A binder for this site must cover nonpolar side chains spread across β-strands and loops while accommodating the charged and polar groups that lie among them. The target is the putative beta-lactamase-inhibitor-like PepSY-like domain-containing protein of Flavihumibacter sp. ZG627, and the starting design is a helical minibinder of 63 residues.

Target sequence: MSDHEKYEKKEQGIPWVVKQAFNKQYPTATARWEKEDGKYEANFNYLNHKMSVSFEENGNLIESEVEIKNAELPSSALKYIDDHFKGATIKESAKITKVNGEINYEAEVKGKDLIFDASGKFLKEIED

Starting binder sequence: MSEELAALFSLIVALFLAYSQGDRAEFERVVREFRALPASEATREPRRNAEEQIEEYRRELDQ

Here is the predicted structure of the unmutated complex.
Amino acid sequence: MSDHEKYEKKEQGIPWVVKQAFNKQYPTATARWEKEDGKYEANFNYLNHKMSVSFEENGNLIESEVEIKNAELPSSALKYIDDHFKGATIKESAKITKVNGEINYEAEVKGKDLIFDASGKFLKEIED
Amino acid sequence: MSEELAALFSLIVALFLAYSQGDRAEFERVVREFRALPASEATREPRRNAEEQIEEYRRELDQ
């Protein structure tokens, strides 16, 4: 990418190719952008869902995250949370679709993000 | 990343959104578009994963 093209897309430091990829996929949406470790996340509302889509610097898709109701988590994920975090409130739940088609589920509990696979098997926890 | 994988990804997300809204007409439209995409080695596994999701969504919509 030339320096000239970077100047045309200098708002928030988001590469033009990333903004172009987002606008192609969600032409009517307005995103709030975040940058983290060379990745770019568009946060927006779409069809009555809070969602985000993440891109690499070159515009390649990484994954999407769609906020879901807690009841939409797999039953085994809900059981895991009940067993390991008794009485805790699930503050936020999401369905993650990775570019390779893999599905994960995320639940925020007690300041941690719990990640489950598509069947609801616990994979890992991420500290906030 | 191939344009085929990006198109498939877009449709996989659209399937969930249509299902979540209870919009059966849109869901079936997206299923048709999903199945019209050319098969390739790069899309083999994500396509298989998505077909499993489509069956699960359809069962729940039929309830």

All structures and changes in binding are computational predictions, and none has been confirmed by measurement. In the starting model, binder helix 1 lays Phe9, Phe16 and Leu17 against the target, while Gln53 and Tyr57 of helix 3 hydrogen-bond to target Lys95. Each mutant is made from, and compared with, the parent sequence, meaning the best design up to that point.

Against the target, the serine 20 to aspartate mutant is predicted to perform better than the parent sequence. This helix 1 position keeps its hydrogen bond to target His49 and now also rests against that residue. A carboxylate may be a better partner for the imidazole than a hydroxyl is, enough to offset the nearby negative charge of target Glu72. The replacement is carried forward.

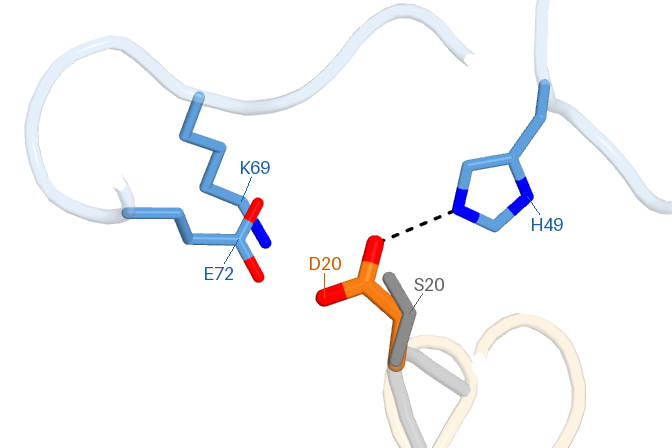
Serine 20 to aspartate near target His49, Lys69 and Glu72, with the old side chain in gray, the new in orange and target residues in blue. Here and below, any dashes link polar atoms that lie close in one sampled model; the discussion ignores those that don't recur across predictions.

In the model, the phenylalanine 16 to methionine mutant seems to bind far less strongly than the parent sequence. Phe16, on helix 1, lies against target Val66, Ile68 and Lys95, whereas the mutant cannot be placed reliably. A flexible thioether chain probably cannot substitute for the broad, rigid ring, and Phe16 is retained.

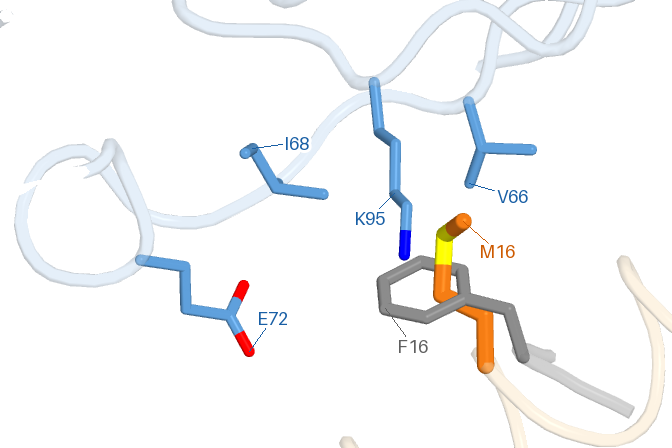
Phenylalanine 16 to methionine, with target Val66, Ile68, Glu72 and Lys95.

Changing proline 46 to alanine is predicted to improve binding. Both residues touch target Asn100 from helix 3, but alanine adds a hydrogen bond between the two backbones, plausibly because it has the amide hydrogen that proline lacks. Binder Asn49 also gains a hydrogen bond to the Asn100 backbone and a contact with target Gly101. Ala46 joins the parent sequence.

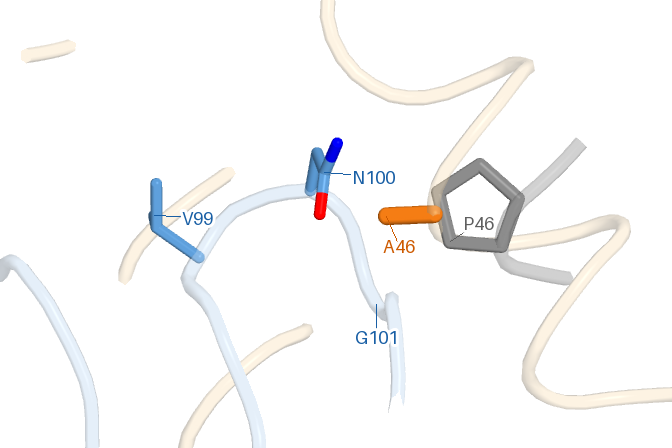
Proline 46 to alanine, with target Val99, Asn100 and Gly101.

The leucine 17 to tyrosine mutant is computed to perform far worse against the target than the parent sequence. Leu17, on helix 1, sits among target Tyr46, Leu47, His49 and Val66, and no dependable bound arrangement emerges with tyrosine. The phenol ring may be too large for this space, and leucine stays.

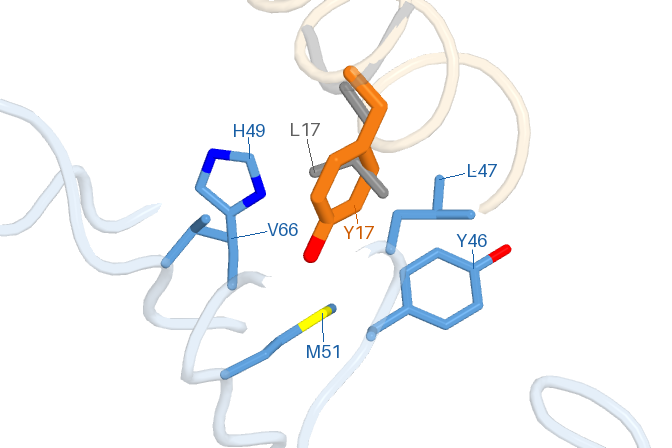
Leucine 17 to tyrosine, with target Tyr46, Leu47, His49, Met51 and Val66.

It appears from the prediction that the aspartate 20 to alanine mutant binds much less strongly than the parent sequence. The methyl group only grazes target His49 and cannot hydrogen-bond to it. Binder Gln21 also loses contact with His49, as does binder Met1 with target Val99. The hydrogen bond seems to be worth more than any relief of repulsion from target Glu72, and Asp20 is kept.

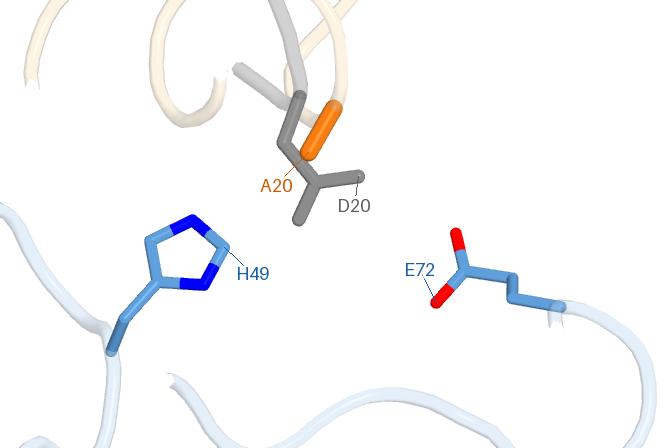
Aspartate 20 to alanine, with target His49 and Glu72.

The leucine 5 to proline replacement weakens predicted binding. Leu5, early in helix 1, leans on target Val99, which proline scarcely reaches. Binder Met1 also loses its backbone hydrogen bond to target Asn60 and its packing against Asn60 and Val99. The shorter, constrained residue may reposition the amino terminus, and it is not adopted.

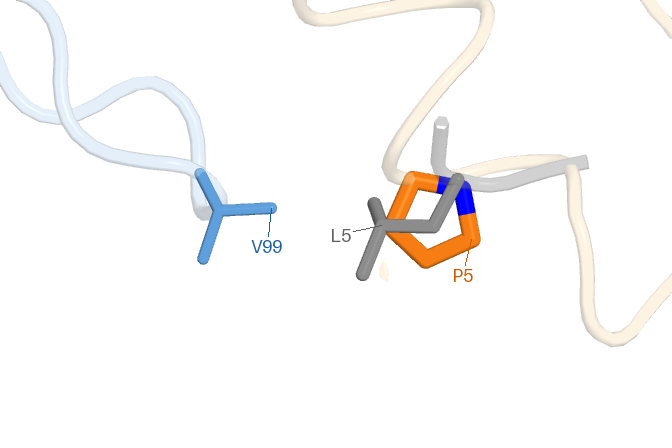
Leucine 5 to proline, with target Val99.

Against the target, the leucine 17 to methionine mutant is expected to perform worse than the parent sequence. Methionine meets the same target residues as leucine, and binder Val13 gains packing against target Met51, so the contacts do not explain the decline. One possibility is the cost of ordering a more flexible chain. Leu17 remains.

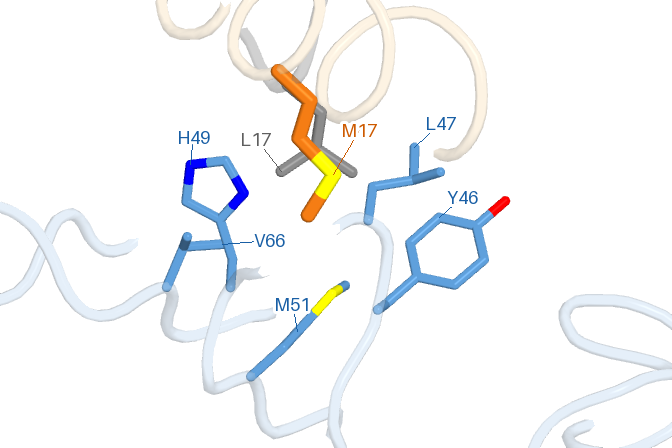
Leucine 17 to methionine, with target Tyr46, Leu47, His49, Met51 and Val66.

As modelled, the serine 10 to proline mutant seems to bind more strongly than the parent sequence. Ser10, on helix 1, only brushes target Gln25, while the proline ring settles against it. This added nonpolar surface may outweigh the contacts lost between binder Met1 and target Val99 and between binder Phe9 and target Lys98. Although proline often disturbs helices, Pro10 is carried forward.

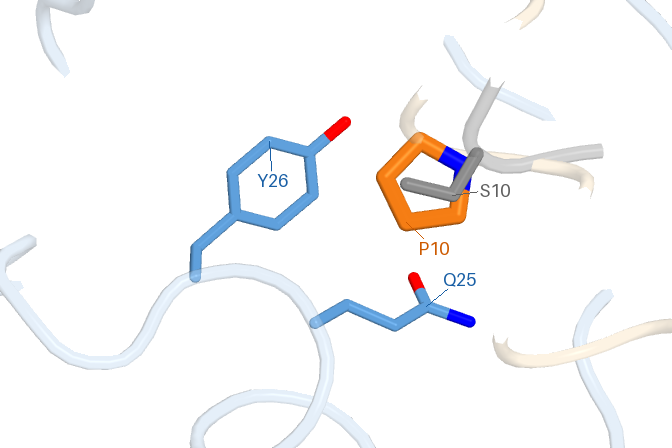
Serine 10 to proline, with target Gln25 and Tyr26.

Changing leucine 5 to phenylalanine is computed to weaken binding. The ring still touches target Val99, and binder Ala6 gains contact with target Lys24, but binder Met1 loses its hydrogen bond to target Asn60 and its contact with target Leu61. As with proline here, a displaced amino terminus may be responsible. Leu5 is retained.

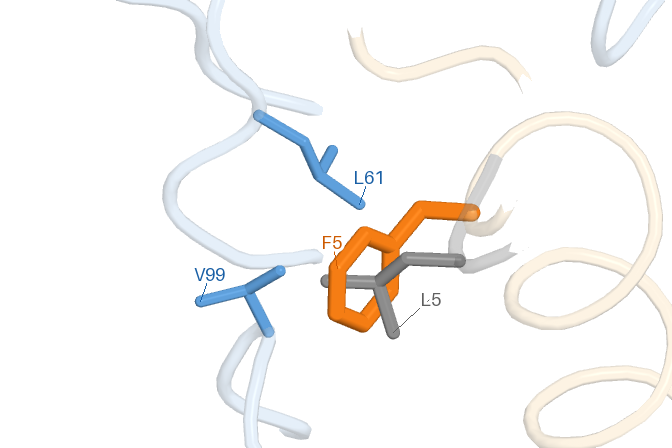
Leucine 5 to phenylalanine, with target Leu61 and Val99.

The leucine 17 to isoleucine mutant is predicted to perform on par with the parent sequence. Isoleucine keeps the contacts with target Tyr46, Leu47 and His49 but loses Val66, while binder Phe9 regains target Lys98. A branched hydrocarbon of the same size appears to be an adequate substitute, but without a gain the parent sequence stands.

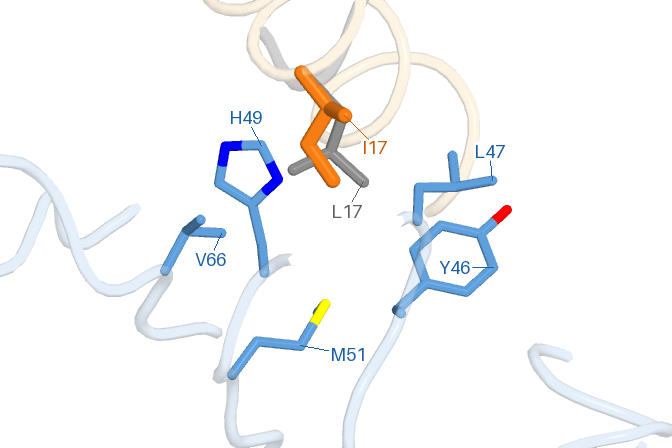
Leucine 17 to isoleucine, with target Tyr46, Leu47, His49, Met51 and Val66.

The calculation suggests that the glutamate 55 to arginine mutant binds about as strongly as the parent sequence. Neither side chain engages the target consistently from this helix 3 position, which probably explains why reversing the charge matters so little. Glu55 is kept.

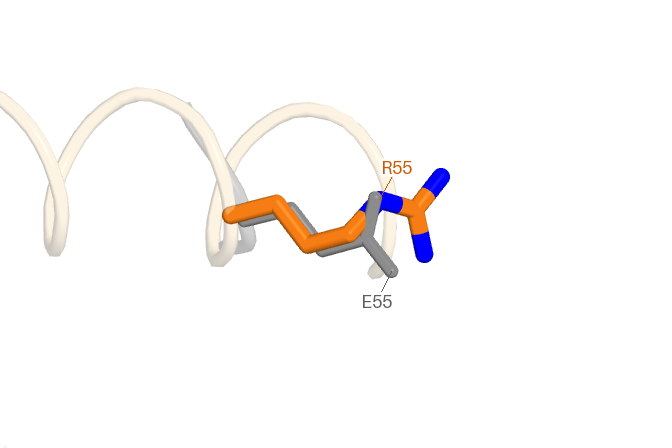
Glutamate 55 to arginine, with no target residue near enough to be drawn.

The valine 13 to isoleucine replacement has no appreciable effect on predicted binding. Val13, on helix 1, makes only glancing contact with target Tyr26, Met51, Ser64 and Val66, whereas isoleucine fits against Met51, Ser64 and Thr97. There seems to be room for an extra carbon, but the closer packing brings no evident benefit, and valine stays.

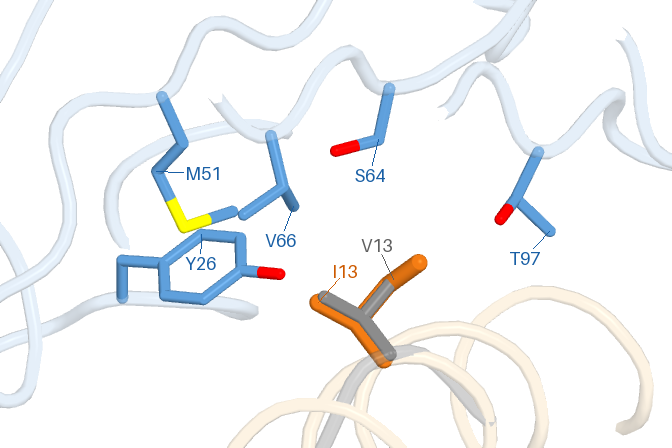
Valine 13 to isoleucine, with target Tyr26, Met51, Ser64, Val66 and Thr97.

Against the target, the valine 13 to phenylalanine mutant is predicted to perform far worse than the parent sequence. Unlike the loosely seated valine, the ring presses on target Tyr46, Met51 and Val66. Binder Met1 gains contacts with target Ala21 and Gln25, and binder Ala6 with target Lys24. However, binder Phe9 loses target Glu63 and Ser64, and binder Leu17 loses Val66. The bulky ring probably pushes its helix neighbors out of position, and it is discarded.

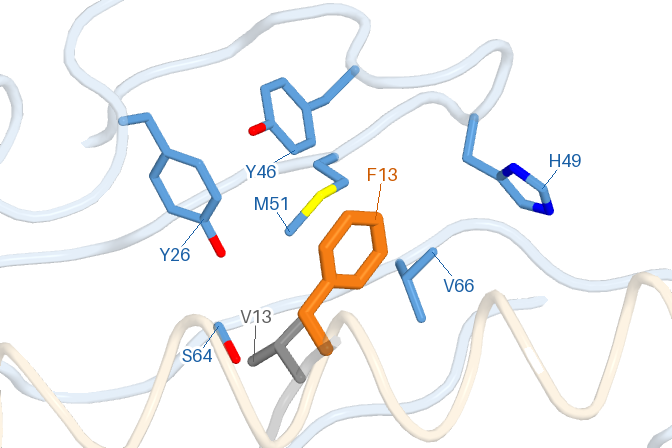
Valine 13 to phenylalanine, with target Tyr26, Tyr46, His49, Met51, Ser64 and Val66.

In the model, the leucine 17 to arginine mutant seems to bind far less strongly than the parent sequence. Its position on the target is too uncertain for contacts to be assigned. A long, charged side chain is presumably ill suited to the largely nonpolar patch that leucine covers, and the parent sequence is unchanged.

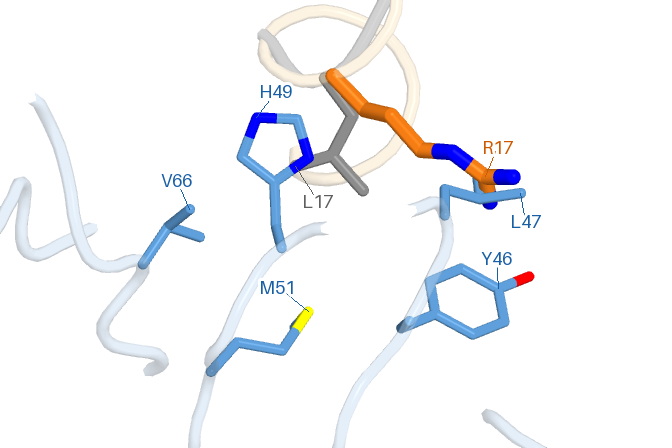
Leucine 17 to arginine, superimposed on the parent pose, with target Tyr46, Leu47, His49, Met51 and Val66.

Changing alanine 6 to leucine is expected to leave binding about the same. Ala6, on helix 1, lightly touches target Gln25. The mutant forms a backbone hydrogen bond with that residue and restores the contact of binder Met1 with target Val99. These additions yield no clear advantage, and Ala6 is retained.

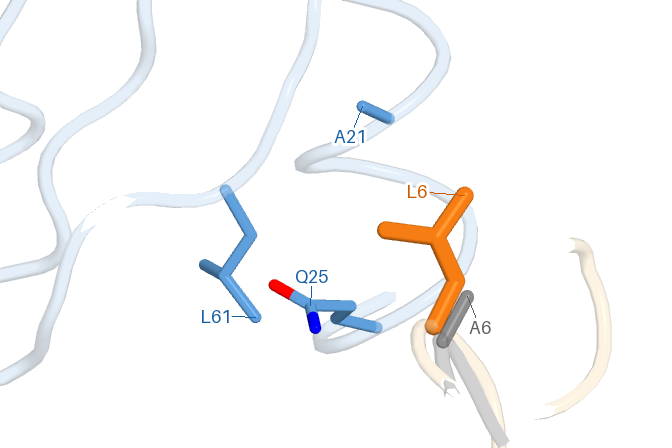
Alanine 6 to leucine, with target Ala21, Gln25 and Leu61.

The glutamine 21 to glutamate mutant is computed to perform on par with the parent sequence. Gln21, on helix 1, hydrogen-bonds to the backbone of target Leu47 and lies against target His49. Glutamate, which lacks the side-chain amide donor, keeps only the His49 contact, suggesting that this hydrogen bond contributes little overall. Gln21 remains.

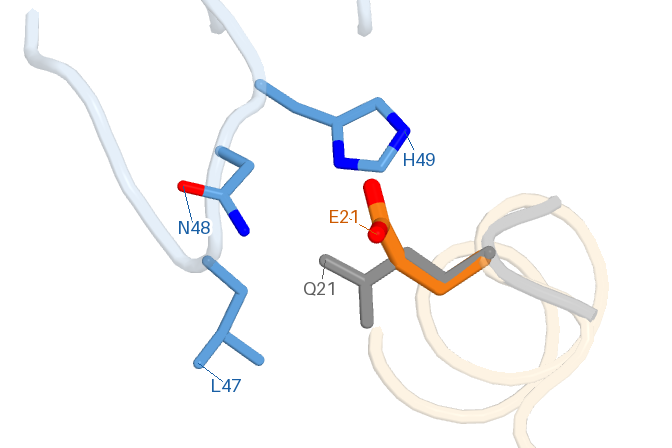
Glutamine 21 to glutamate, with target Leu47, Asn48 and His49.

It appears from the prediction that the alanine 6 to threonine mutant binds about as strongly as the parent sequence. Where alanine only skims target Gln25, threonine makes a backbone hydrogen bond with it and contacts target Lys24. Together with the leucine result, this points to a tolerant position. The replacement is not taken forward.

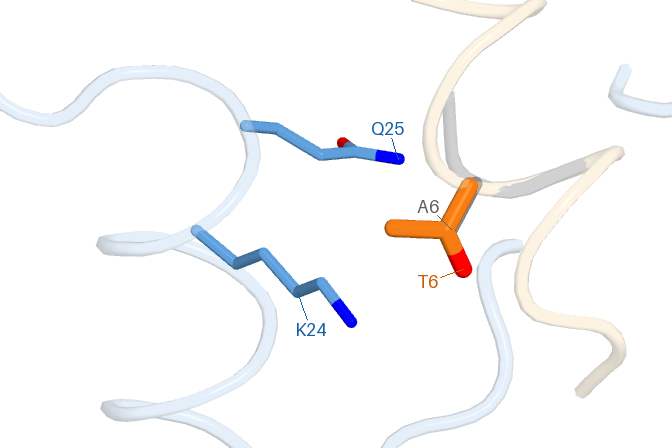
Alanine 6 to threonine, with target Lys24 and Gln25.

The aspartate 20 to glutamate replacement greatly weakens predicted binding. Glutamate touches target His49 but loses the hydrogen bond, while its charge remains near target Glu72. Binder Gln21 also loses His49, although binder Phe9 regains target Lys98. The extra methylene probably misplaces the carboxylate, leaving the repulsion uncompensated. Asp20 stays.

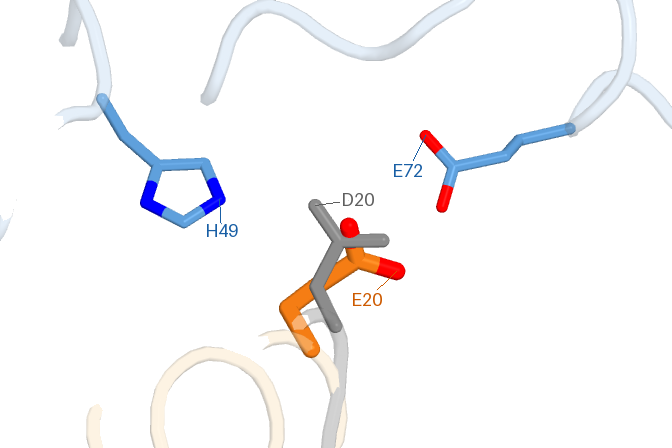
Aspartate 20 to glutamate, with target His49 and Glu72.

Against the target, the leucine 17 to threonine mutant is expected to perform far worse than the parent sequence. Threonine reaches target Leu47, His49 and Val66 but no longer Tyr46. Binder Met1 loses its hydrogen bond to target Asn60, while binder Met1 and Asp20 gain packing against target Val99 and His49, respectively. Because the similarly branched isoleucine is tolerated, smaller size and polarity are the likelier causes. Leu17 is kept.

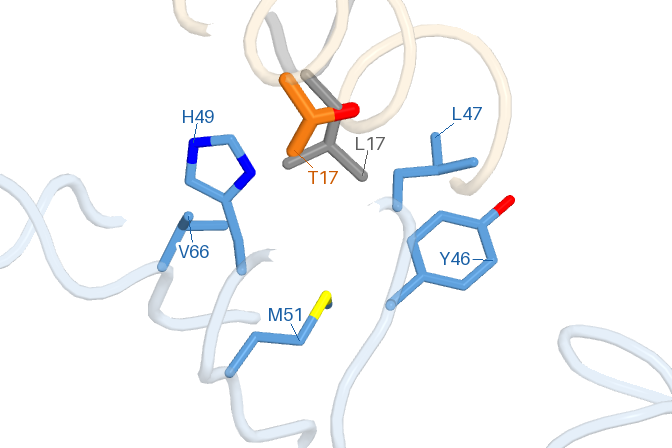
Leucine 17 to threonine, with target Tyr46, Leu47, His49, Met51 and Val66.

The best design combines serine 10 to proline, serine 20 to aspartate and proline 46 to alanine. It is predicted to bind far better than the starting design, and its interface is modelled with confidence.

Final binder sequence: MSEELAALFPLIVALFLAYDQGDRAEFERVVREFRALPASEATREARRNAEEQIEEYRRELDQ

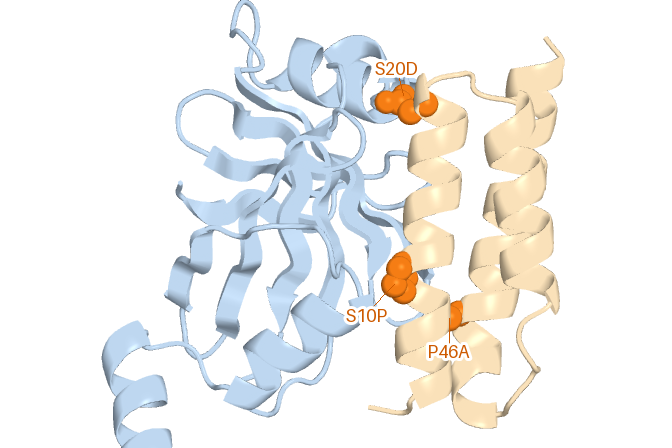
The whole final complex, with the target in pale blue, the binder in pale orange and side chains that differ from the start as orange spheres.

The predictions favor a binder with a closely sized nonpolar face on helix 1. Binder Phe9 covers the region around target Leu61, Thr97 and Val99, although no replacement tests it. Position 16 favors phenylalanine over methionine beside target Val66, Ile68 and Lys95. Position 17 calls for leucine or isoleucine against target Tyr46, Leu47 and His49, with methionine worse and tyrosine, arginine and threonine much worse. Position 13 accepts valine or isoleucine but not the bulk of phenylalanine, and position 5 prefers leucine to proline or phenylalanine.

Around this face, the predictions favor aspartate at binder position 20, hydrogen-bonded to target His49, and strongly disfavor alanine and glutamate, which lose that bond. Proline suits position 10, where its ring meets target Gln25, but gives way at position 46 to alanine, whose backbone can bond to target Asn100. Binder positions 6, 21 and 55 tolerate the replacements tried. Elsewhere, additional contacts are best avoided when they come at the cost of the existing nonpolar fit or the hydrogen bond to target His49.